The target is PsAD26_00092, a small protein of the UPF0235 family from Pseudovibrio, and the binder is a nanobody (VHH) of 122 residues.

Target sequence: MAEQERPWKLQADGILITVRLTPRSSKDQVEKIGEQSDSRPLVLARVRAVPEKGAANKAVANLFAKVLSVPKSSAEVIAGSTARIKTLRVYGEPQELQKRLEDHLS

Starting nanobody: EVQLVESGGGLVQPGGSLTLSCAASGFTFEEYIYAWYRQAPGKKRELVAGIIGKDYLGYMDSVKGRFTISRDNAKNSVYLQMNSLRAEDTAVYYCAALEFFYGWSPDDMNYWGQGTLVTVSS

Predicted structure:
């Protein structure tokens, strides 16, 4: 049975998540797993914040911190700062973070 | 078009140091993720170090504390500072880049350089 690729990777100190962000939305929400044009998965999210001066990056990091029950300082966009598809870092116990994320997306 | 060009390889004594450089072109440099891999004869290509954004770093255990990856966005360059070199560090070193993080497997990388040989020998 082929193993399903996930849009996140566990690290020793947390989790790295691949996120597609829709800014200027009517809500802040971590929605579901979607796919890029090459069928690779990513987590879809939307924020009210505008896509300027890092506001959207801060908003999506804060949103995931809330969903994953960690302090805001534990989450940060570390790649793709000017792109729709971003790499988000969340510090914490990696297995617990994965479970919380999976529970939210189920 | 995207290019990665490594330099700085050569022959060095055990315990010595070497700095590898990787010049990137055809990119929006700061938006990509970079890594160094190495491949010794008869072995699989393996991650040495990776860097996401400013300072999120990964190192293989055997090089931790000896090697340092860094990037300079103004020079569109990635570096690998290698200290306390050992014979087991002998390999061809490759610079690699990826657009979206899905892991550090060689199969996850989008672009590769041609490699630079590092030989650690008495």
């Amino acid at each position: 049975m082929a193993e399903q690729e996930r849009p996140w990777k566990l690290q020793a100190d947390g989790i790295l998540i691949t996120v597609r962000l829709t800014p200027r939305s009517s809500k802040d929400q971590v929605e579901k797993i979607g796919e890029q044009s090459d069928s690779r998965p990513l987590v879809l999210a939307r924020v009210r914040a505008v896509p300027e001066k890092g506001a959207a990056n801060k908003a999506v990091a804060n949103l995931f911190a809330k969903v994953l029950s960690v302090p805001k300082s534990s989450a940060e966009v570390i790649a793709g700062s000017t792109a729709r598809i971003k790499t988000l870092r969340v510090y914490g116990e990696p297995q617990e973070l994965q479970k919380r994320l999976e529970d939210h997306l189920s | 078009e995207v290019q990665l060009v490594e330099s700085g390889g050569g022959l060095v004594q055990p315990g010595g140091s070497l700095t590898l450089s990787c010049a990137a072109s055809g990119f929006t440099f700061e938006e990509y993720i970079y890594a160094w891999y190495r491949q010794a004869p008869g072995k699989k290509r393996e991650l040495v170090a990776g860097i996401i954004g400013k300072d999120y770093l990964g190192y293989m255990d055997s090089v931790k504390g000896r090697f340092t990856i860094s990037r300079d966005n103004a020079k569109n360059s990635v570096y690998l500072q290698m200290n306390s070199l050992r014979a087991e560090d002998t390999a061809v070193y490759y610079c690699a880049a990826l657009e979206f993080f899905y892991g550090w497997s060689p199969d996850d990388m989008n672009y590769w350089g041609q490699g630079t040989l590092v030989t650690v020998s008495s």

The site is built mostly from the target's strands, which present nonpolar L16, I78, A79 and I85 among polar T18, Q36 and T87 and positively charged K9, R40 and R89. Loops add further residues, including the stretch from G80 to A83. Numbering runs sequentially along each chain and follows no antibody scheme.

All structures and outcomes here are computed predictions, and none comes from an experiment. Each design is made from, and compared with, the best one so far, called the parent. Swaps are always in the binder.

In CDR3, F100 rests against the target's Q36 and I85. What happens with F100->M?

Result: The swap is predicted to be deleterious, and the parent stays. No reliable bound arrangement emerges, so there are no new contacts to inspect. Methionine is nonpolar but flexible, and it may be a poor substitute for a flat ring here.

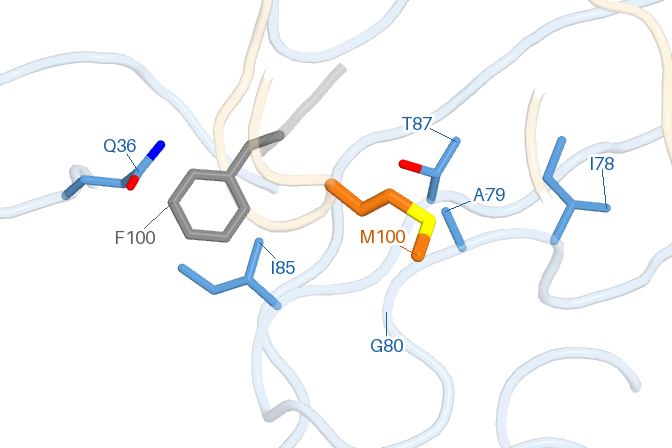
F100->M laid onto the parent's pose, with the old side chain gray, the new one orange, and target residues, including Q36 and I85, blue. In every panel, a dashed line is a polar contact in that particular model; the text follows the consensus of the predictions, so the two can differ.

G103, also in CDR3, only grazes the target's K9. What does a methyl group do here, in G103->A?

Result: It is predicted to impair binding, and the nanobody cannot be placed with confidence. So faint a contact explains little, though the loop may need a backbone shape that glycine adopts more easily.

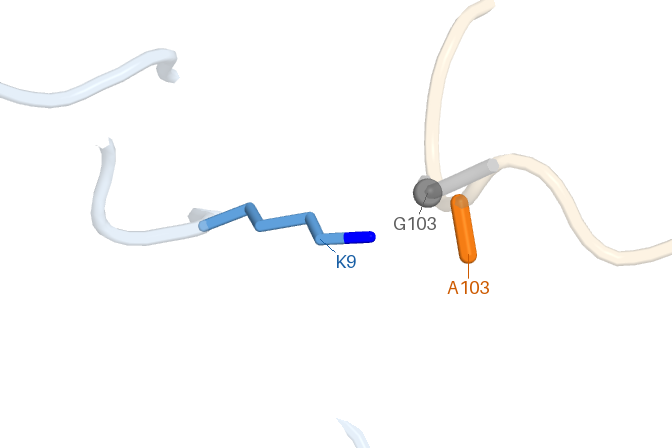
G103->A beside the target's K9.

The binder's F101 lies against K9, L16 and T87 of the target, while its backbone hydrogen-bonds to T18. How does F101->D fare?

Result: This design is predicted to be deleterious, and its pose is uncertain. Although aspartate could in principle pair with K9, losing a broad ring and bringing a charge near L16 probably costs more.

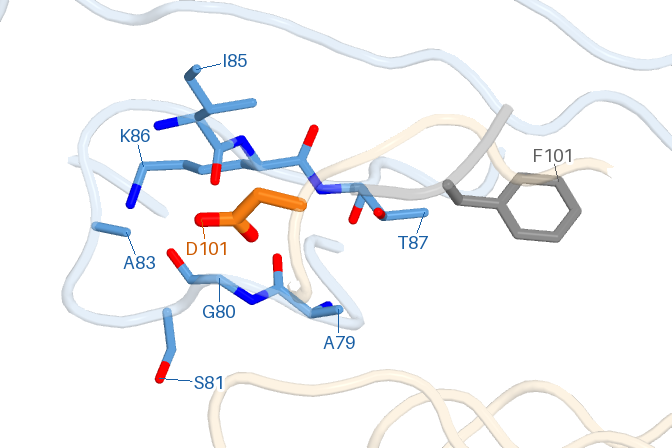
F101->D laid onto the parent's pose, with target residues including A79, I85 and T87.

Over in CDR2, Y56 touches the target's Q11, L16, I78 and R89. What should we expect from Y56->N?

Result: Binding is predicted to be impaired, with no dependable picture of the complex. Asparagine can form hydrogen bonds, but it is likely too short and polar to cover L16 and I78 as tyrosine does.

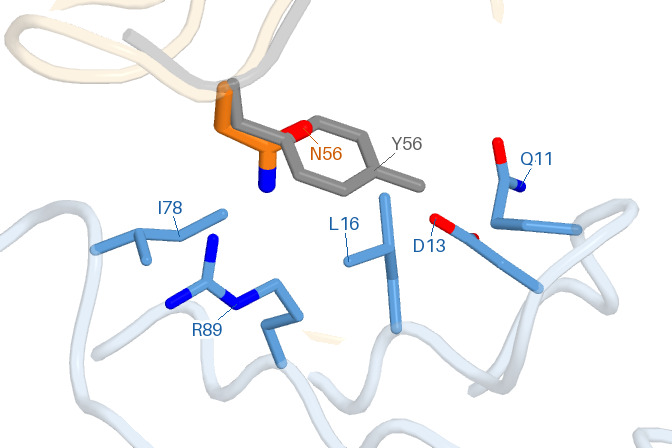
Y56->N laid onto the parent's pose, near the target's Q11, L16, I78 and R89.

Y102 in CDR3 leans on the target's T18, R40 and P41. It hydrogen-bonds to Q36 and the backbone of P41, and its own backbone bonds to K9. What follows from Y102->H?

Result: The swap is predicted to be neutral, and the parent keeps tyrosine. Histidine retains the bonds to K9 and Q36 and the contact with R40, while giving up T18 and P41. A smaller polar ring apparently does enough of the same job.

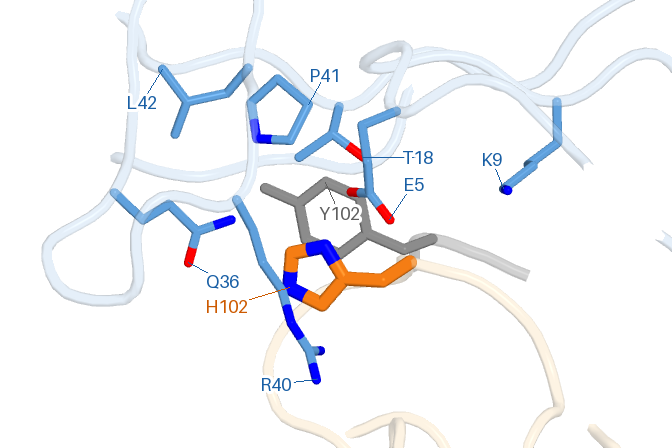
Y102->H among the target's K9, T18, Q36, R40 and P41.

G53 in CDR2 makes a backbone-to-backbone hydrogen bond with the target's I78, and nearby Y56 covers that residue along with Q11, L16 and R89. What does G53->A/Y56->W do?

Result: Together the swaps are predicted to impair binding, and no trustworthy pose is found. Alanine might disturb the backbone pairing, or tryptophan might be too bulky, but this design cannot separate the two.

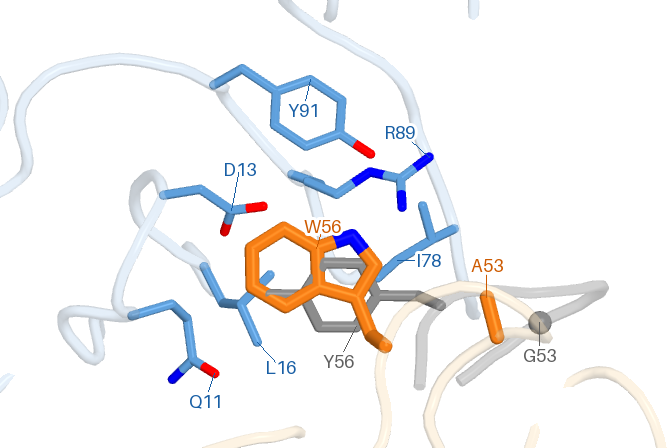
G53->A/Y56->W with the target's Q11, L16, I78 and R89.

Return to the binder's F100, set against Q36 and I85 of the target. How about F100->H?

Result: The swap is predicted to be strongly beneficial, and this design becomes the parent. H100 still sits on I85 but no longer on Q36, so the contacts alone do not explain the gain. Histidine keeps the flat ring that methionine lacks, and its smaller, more polar form may suit these partly polar surroundings.

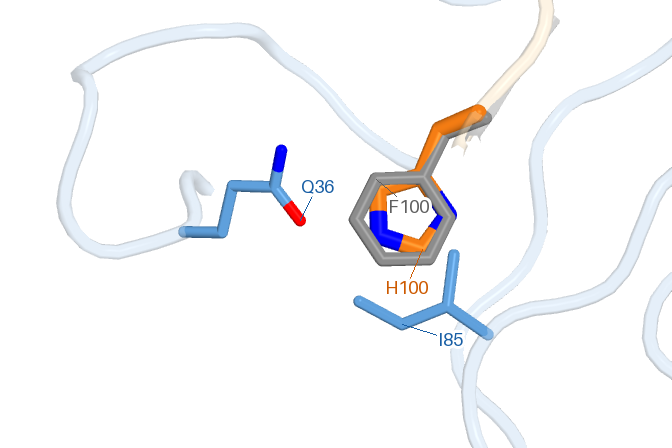
F100->H beside the target's Q36 and I85.

In this parent, E31 of CDR1 hydrogen-bonds to the target's T82. What comes of shortening it by one carbon, with E31->D?

Result: Binding is predicted to improve, and D31 joins H100 in the parent. D31 nestles against G80 and T82, pairs its backbone with that of G80, and hydrogen-bonds to both the backbones and side chains of S81 and T82. Elsewhere, the binder's D55 gains a salt bridge with the target's R89. The shorter acid probably lets CDR1 draw close while placing its charge among the target loop's hydrogen-bond donors.

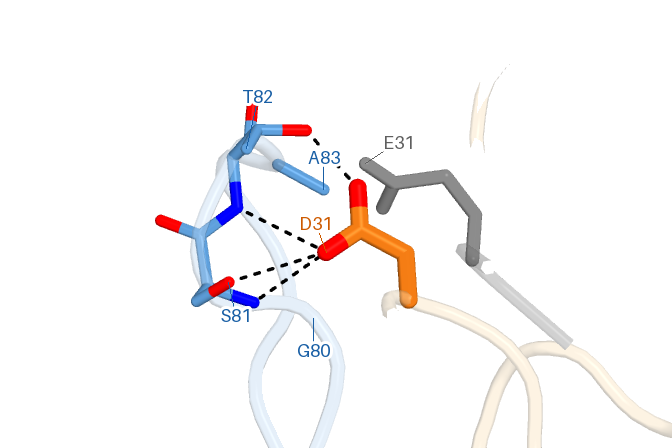
E31->D at the target's G80, S81, T82 and A83.

The binder's Y102 still meets the target's T18, R40 and P41, with hydrogen bonds to K9 and P41. What is the effect of Y102->R?

Result: It is predicted to be strongly deleterious. Arginine forms a salt bridge with the target's D38, but it lies against the like-charged R40 and loses K9, T18 and P41. Repulsion and the missing ring plausibly outweigh the new charge pair.

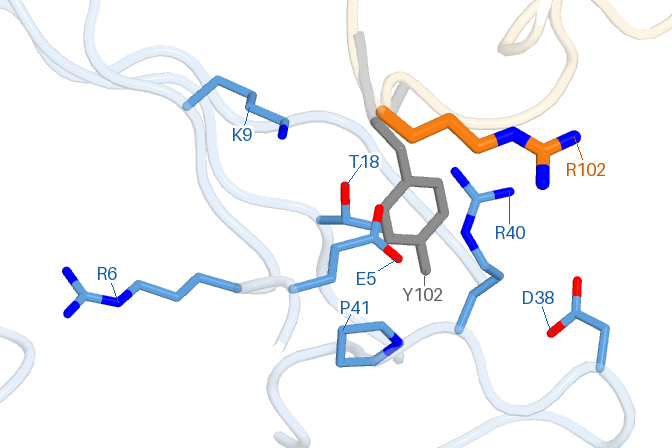
Y102->R with the target's K9, T18, D38, R40 and P41.

In CDR3, G103 brushes the target's K9, and D108 forms a salt bridge with its R40. Where does G103->K/D108->E lead?

Result: The pair is predicted to impair binding severely. K103 still only skims K9, and E108 keeps the bridge. Elsewhere, however, the binder's D31 loses a hydrogen bond to S81, and its F101 loses contact with T87. This suggests a shift in how the nanobody sits. Replacing glycine is a plausible cause, given G103->A, but the longer acid may contribute.

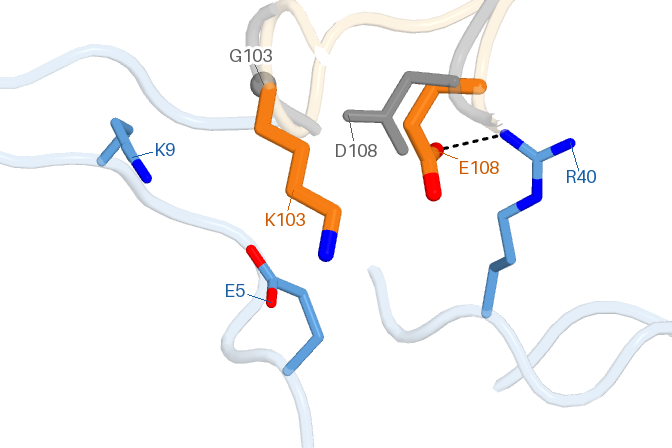
G103->K/D108->E near the target's E5, K9 and R40.

Consider the binder's Y102 again, lying across T18, R40 and P41 of the target. What if it becomes a branched hydrocarbon, through Y102->L?

Result: The predicted effect is strongly deleterious, and the complex has no well-defined pose. Of the replacements tried here, only histidine holds level, which suggests that the position calls for an aromatic ring able to hydrogen-bond.

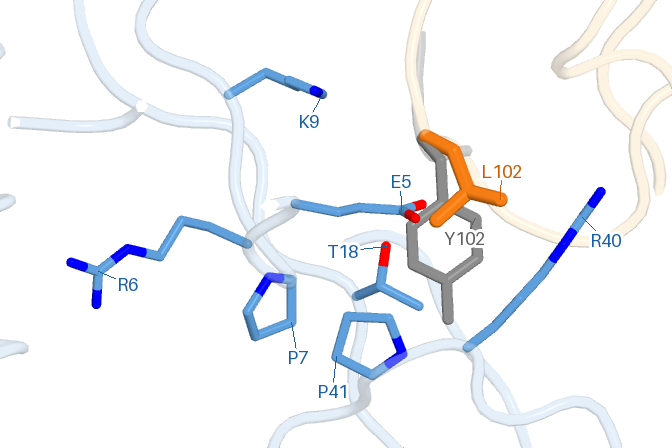
Y102->L with the target's K9, T18, R40 and P41.

D31 in CDR1 is hydrogen-bonded to the target's G80, S81 and T82. How does the design respond to D31->L?

Result: Binding is predicted to be greatly impaired. Leucine touches G80 but makes none of those hydrogen bonds, and the binder's G53 also loses its backbone bond to I78. Leucine and aspartate are similar in outline, so the carboxylate seems to be what matters.

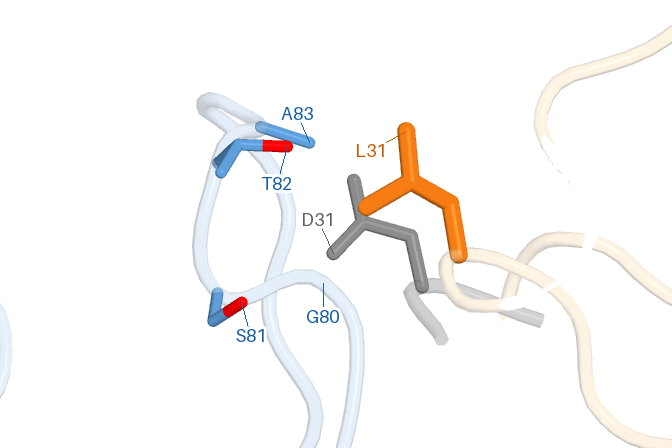
D31->L at the target's G80, S81 and T82.

Y34 in CDR1 has no consistent contact with the target, whereas F101 lies on its K9, L16 and T87 and bonds through the backbone to T18. What do we get from Y34->M/F101->Y?

Result: The combination is predicted to be beneficial, and both swaps pass into the parent. M34 likewise makes no lasting contact, and Y101 keeps the same partners as phenylalanine. The binder's D55 loses its bridge to R89, and its Y56 loses Q11, so the contacts do not account for the improvement. The added hydroxyl may suit a polar rim, or methionine may help settle the binder's loops, but neither swap can be credited alone.

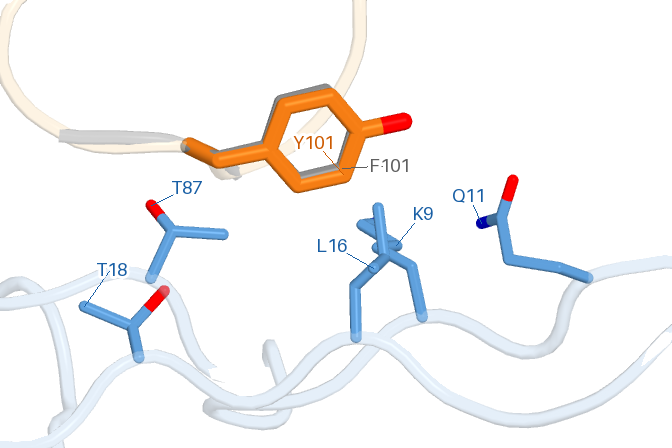
F101->Y among the target's K9, Q11, L16, T18 and T87.

The binder's E30 lightly touches the target's S81 and T82, while D31 bonds to both and to G80. What happens when the acids trade places, in E30->D/D31->E?

Result: The exchange is predicted to be highly deleterious. D30 makes no sustained contact. E31 still hydrogen-bonds to S81 and T82, but loses G80 and the bond to the backbone of T82. That fits the earlier preference for aspartate at 31, although position 30 may share the blame.

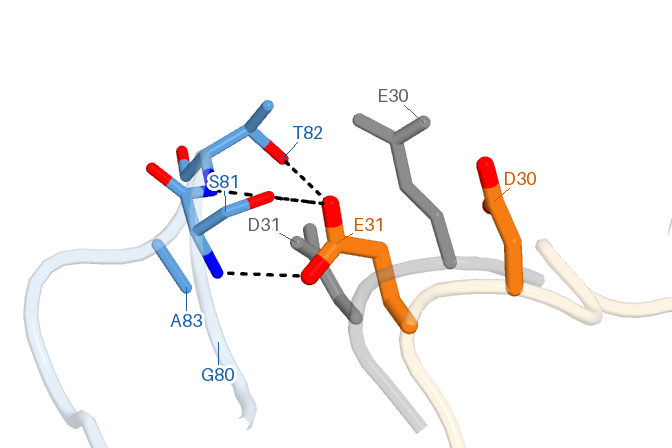
E30->D/D31->E beside the target's G80, S81, T82 and A83.

I33 in CDR1 sits on the target's A79. What does its isomer do, in I33->L?

Result: This swap is predicted to impair binding, so isoleucine stays. Leucine also touches A79, leaving no lost contact to explain the outcome. Perhaps isoleucine, which branches nearer the backbone, fits more snugly against so small a partner.

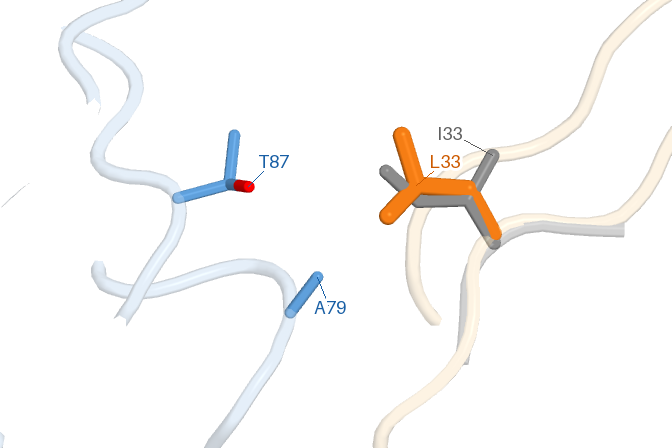
I33->L with the target's A79 and T87.

The binder's D31 and G53 pair their backbones with the target's G80 and I78, respectively, and D31 also bonds to S81 and T82. How does D31->L/G53->V turn out?

Result: It is predicted to be strongly deleterious. L31 lies against G80, S81 and T82 without hydrogen bonds, V53 scarcely reaches I78, and the binder's Y56 comes away from I78 and R89. Leucine alone is already costly in an earlier design, so valine's share is unclear, though its bulk may push CDR2 off the strand.

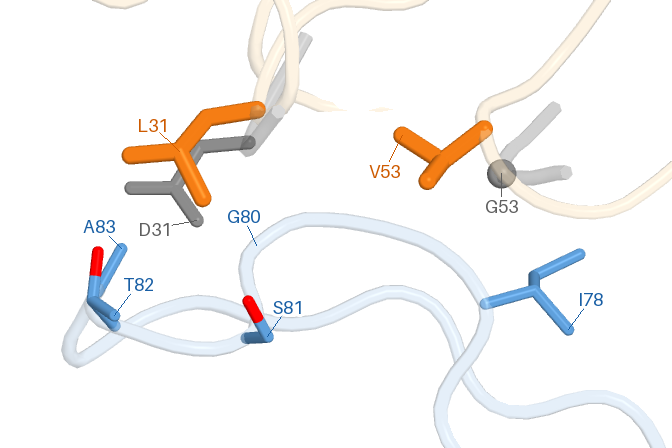
D31->L/G53->V near the target's I78, G80, S81 and T82.

Within CDR1, D31 holds the target's loop from G80 to T82, and I33 covers the adjacent A79. What is the outcome of D31->L/I33->V?

Result: These swaps are predicted to impair binding greatly, and no convincing pose remains. Losing aspartate's hydrogen bonds is probably much of the reason, while the effect of the smaller valine cannot be isolated.

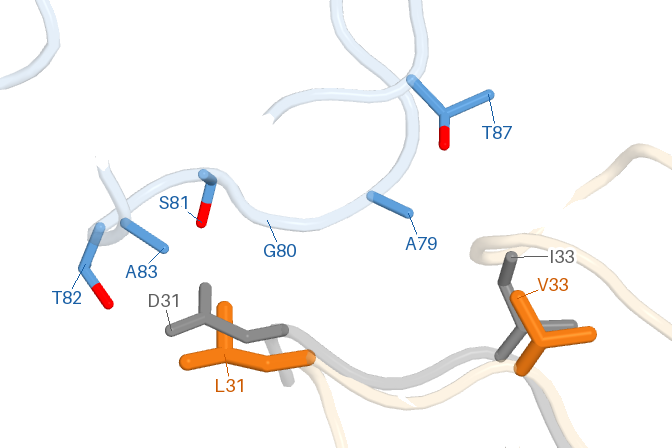
D31->L/I33->V with the target's A79, G80, S81 and T82.

The best design overall carries E31->D/Y34->M/F100->H/F101->Y. It is predicted to bind far better than the starting nanobody, and its interface is modelled with confidence.

Its sequence: EVQLVESGGGLVQPGGSLTLSCAASGFTFEDYIMAWYRQAPGKKRELVAGIIGKDYLGYMDSVKGRFTISRDNAKNSVYLQMNSLRAEDTAVYYCAALEHYYGWSPDDMNYWGQGTLVTVSS

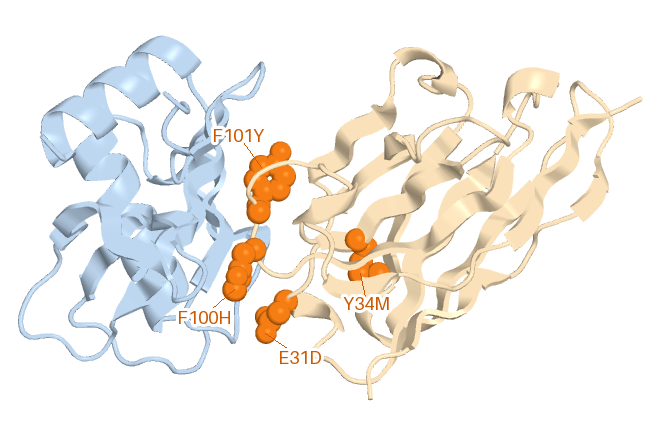
The whole final complex, with the target pale blue, the binder pale orange, and side chains that differ from the start as orange spheres.

So what does this target want from a binder? In CDR1, the predictions favor aspartate at 31, a short acid that gathers hydrogen bonds from the target's G80, S81 and T82, and isoleucine at 33 over A79. In CDR2, they favor keeping G53 paired with the backbone of I78, and Y56 spread over L16, I78 and R89, where in the best design it also hydrogen-bonds to the target's D13. The binder's I52 touches I78 too, but is never varied.

In CDR3, the predictions favor polar aromatic rings: histidine at 100 on the target's I85, tyrosine at 101 on K9, L16 and T87, and tyrosine at 102 on T18, R40 and P41, where histidine is tolerated. The tyrosine at 101 is tested only together with M34. Glycine is preferred at 103, and D108 supplies a salt bridge to the target's R40.

The predictions argue against replacing these rings with nonaromatic side chains, lengthening the acid at 31 or making it nonpolar, and adding bulk at the glycines, though position 53 is changed only alongside other swaps. They also caution against judging a swap by one attractive contact, since a new salt bridge can come with a like-charged neighbor and the loss of a well-placed ring.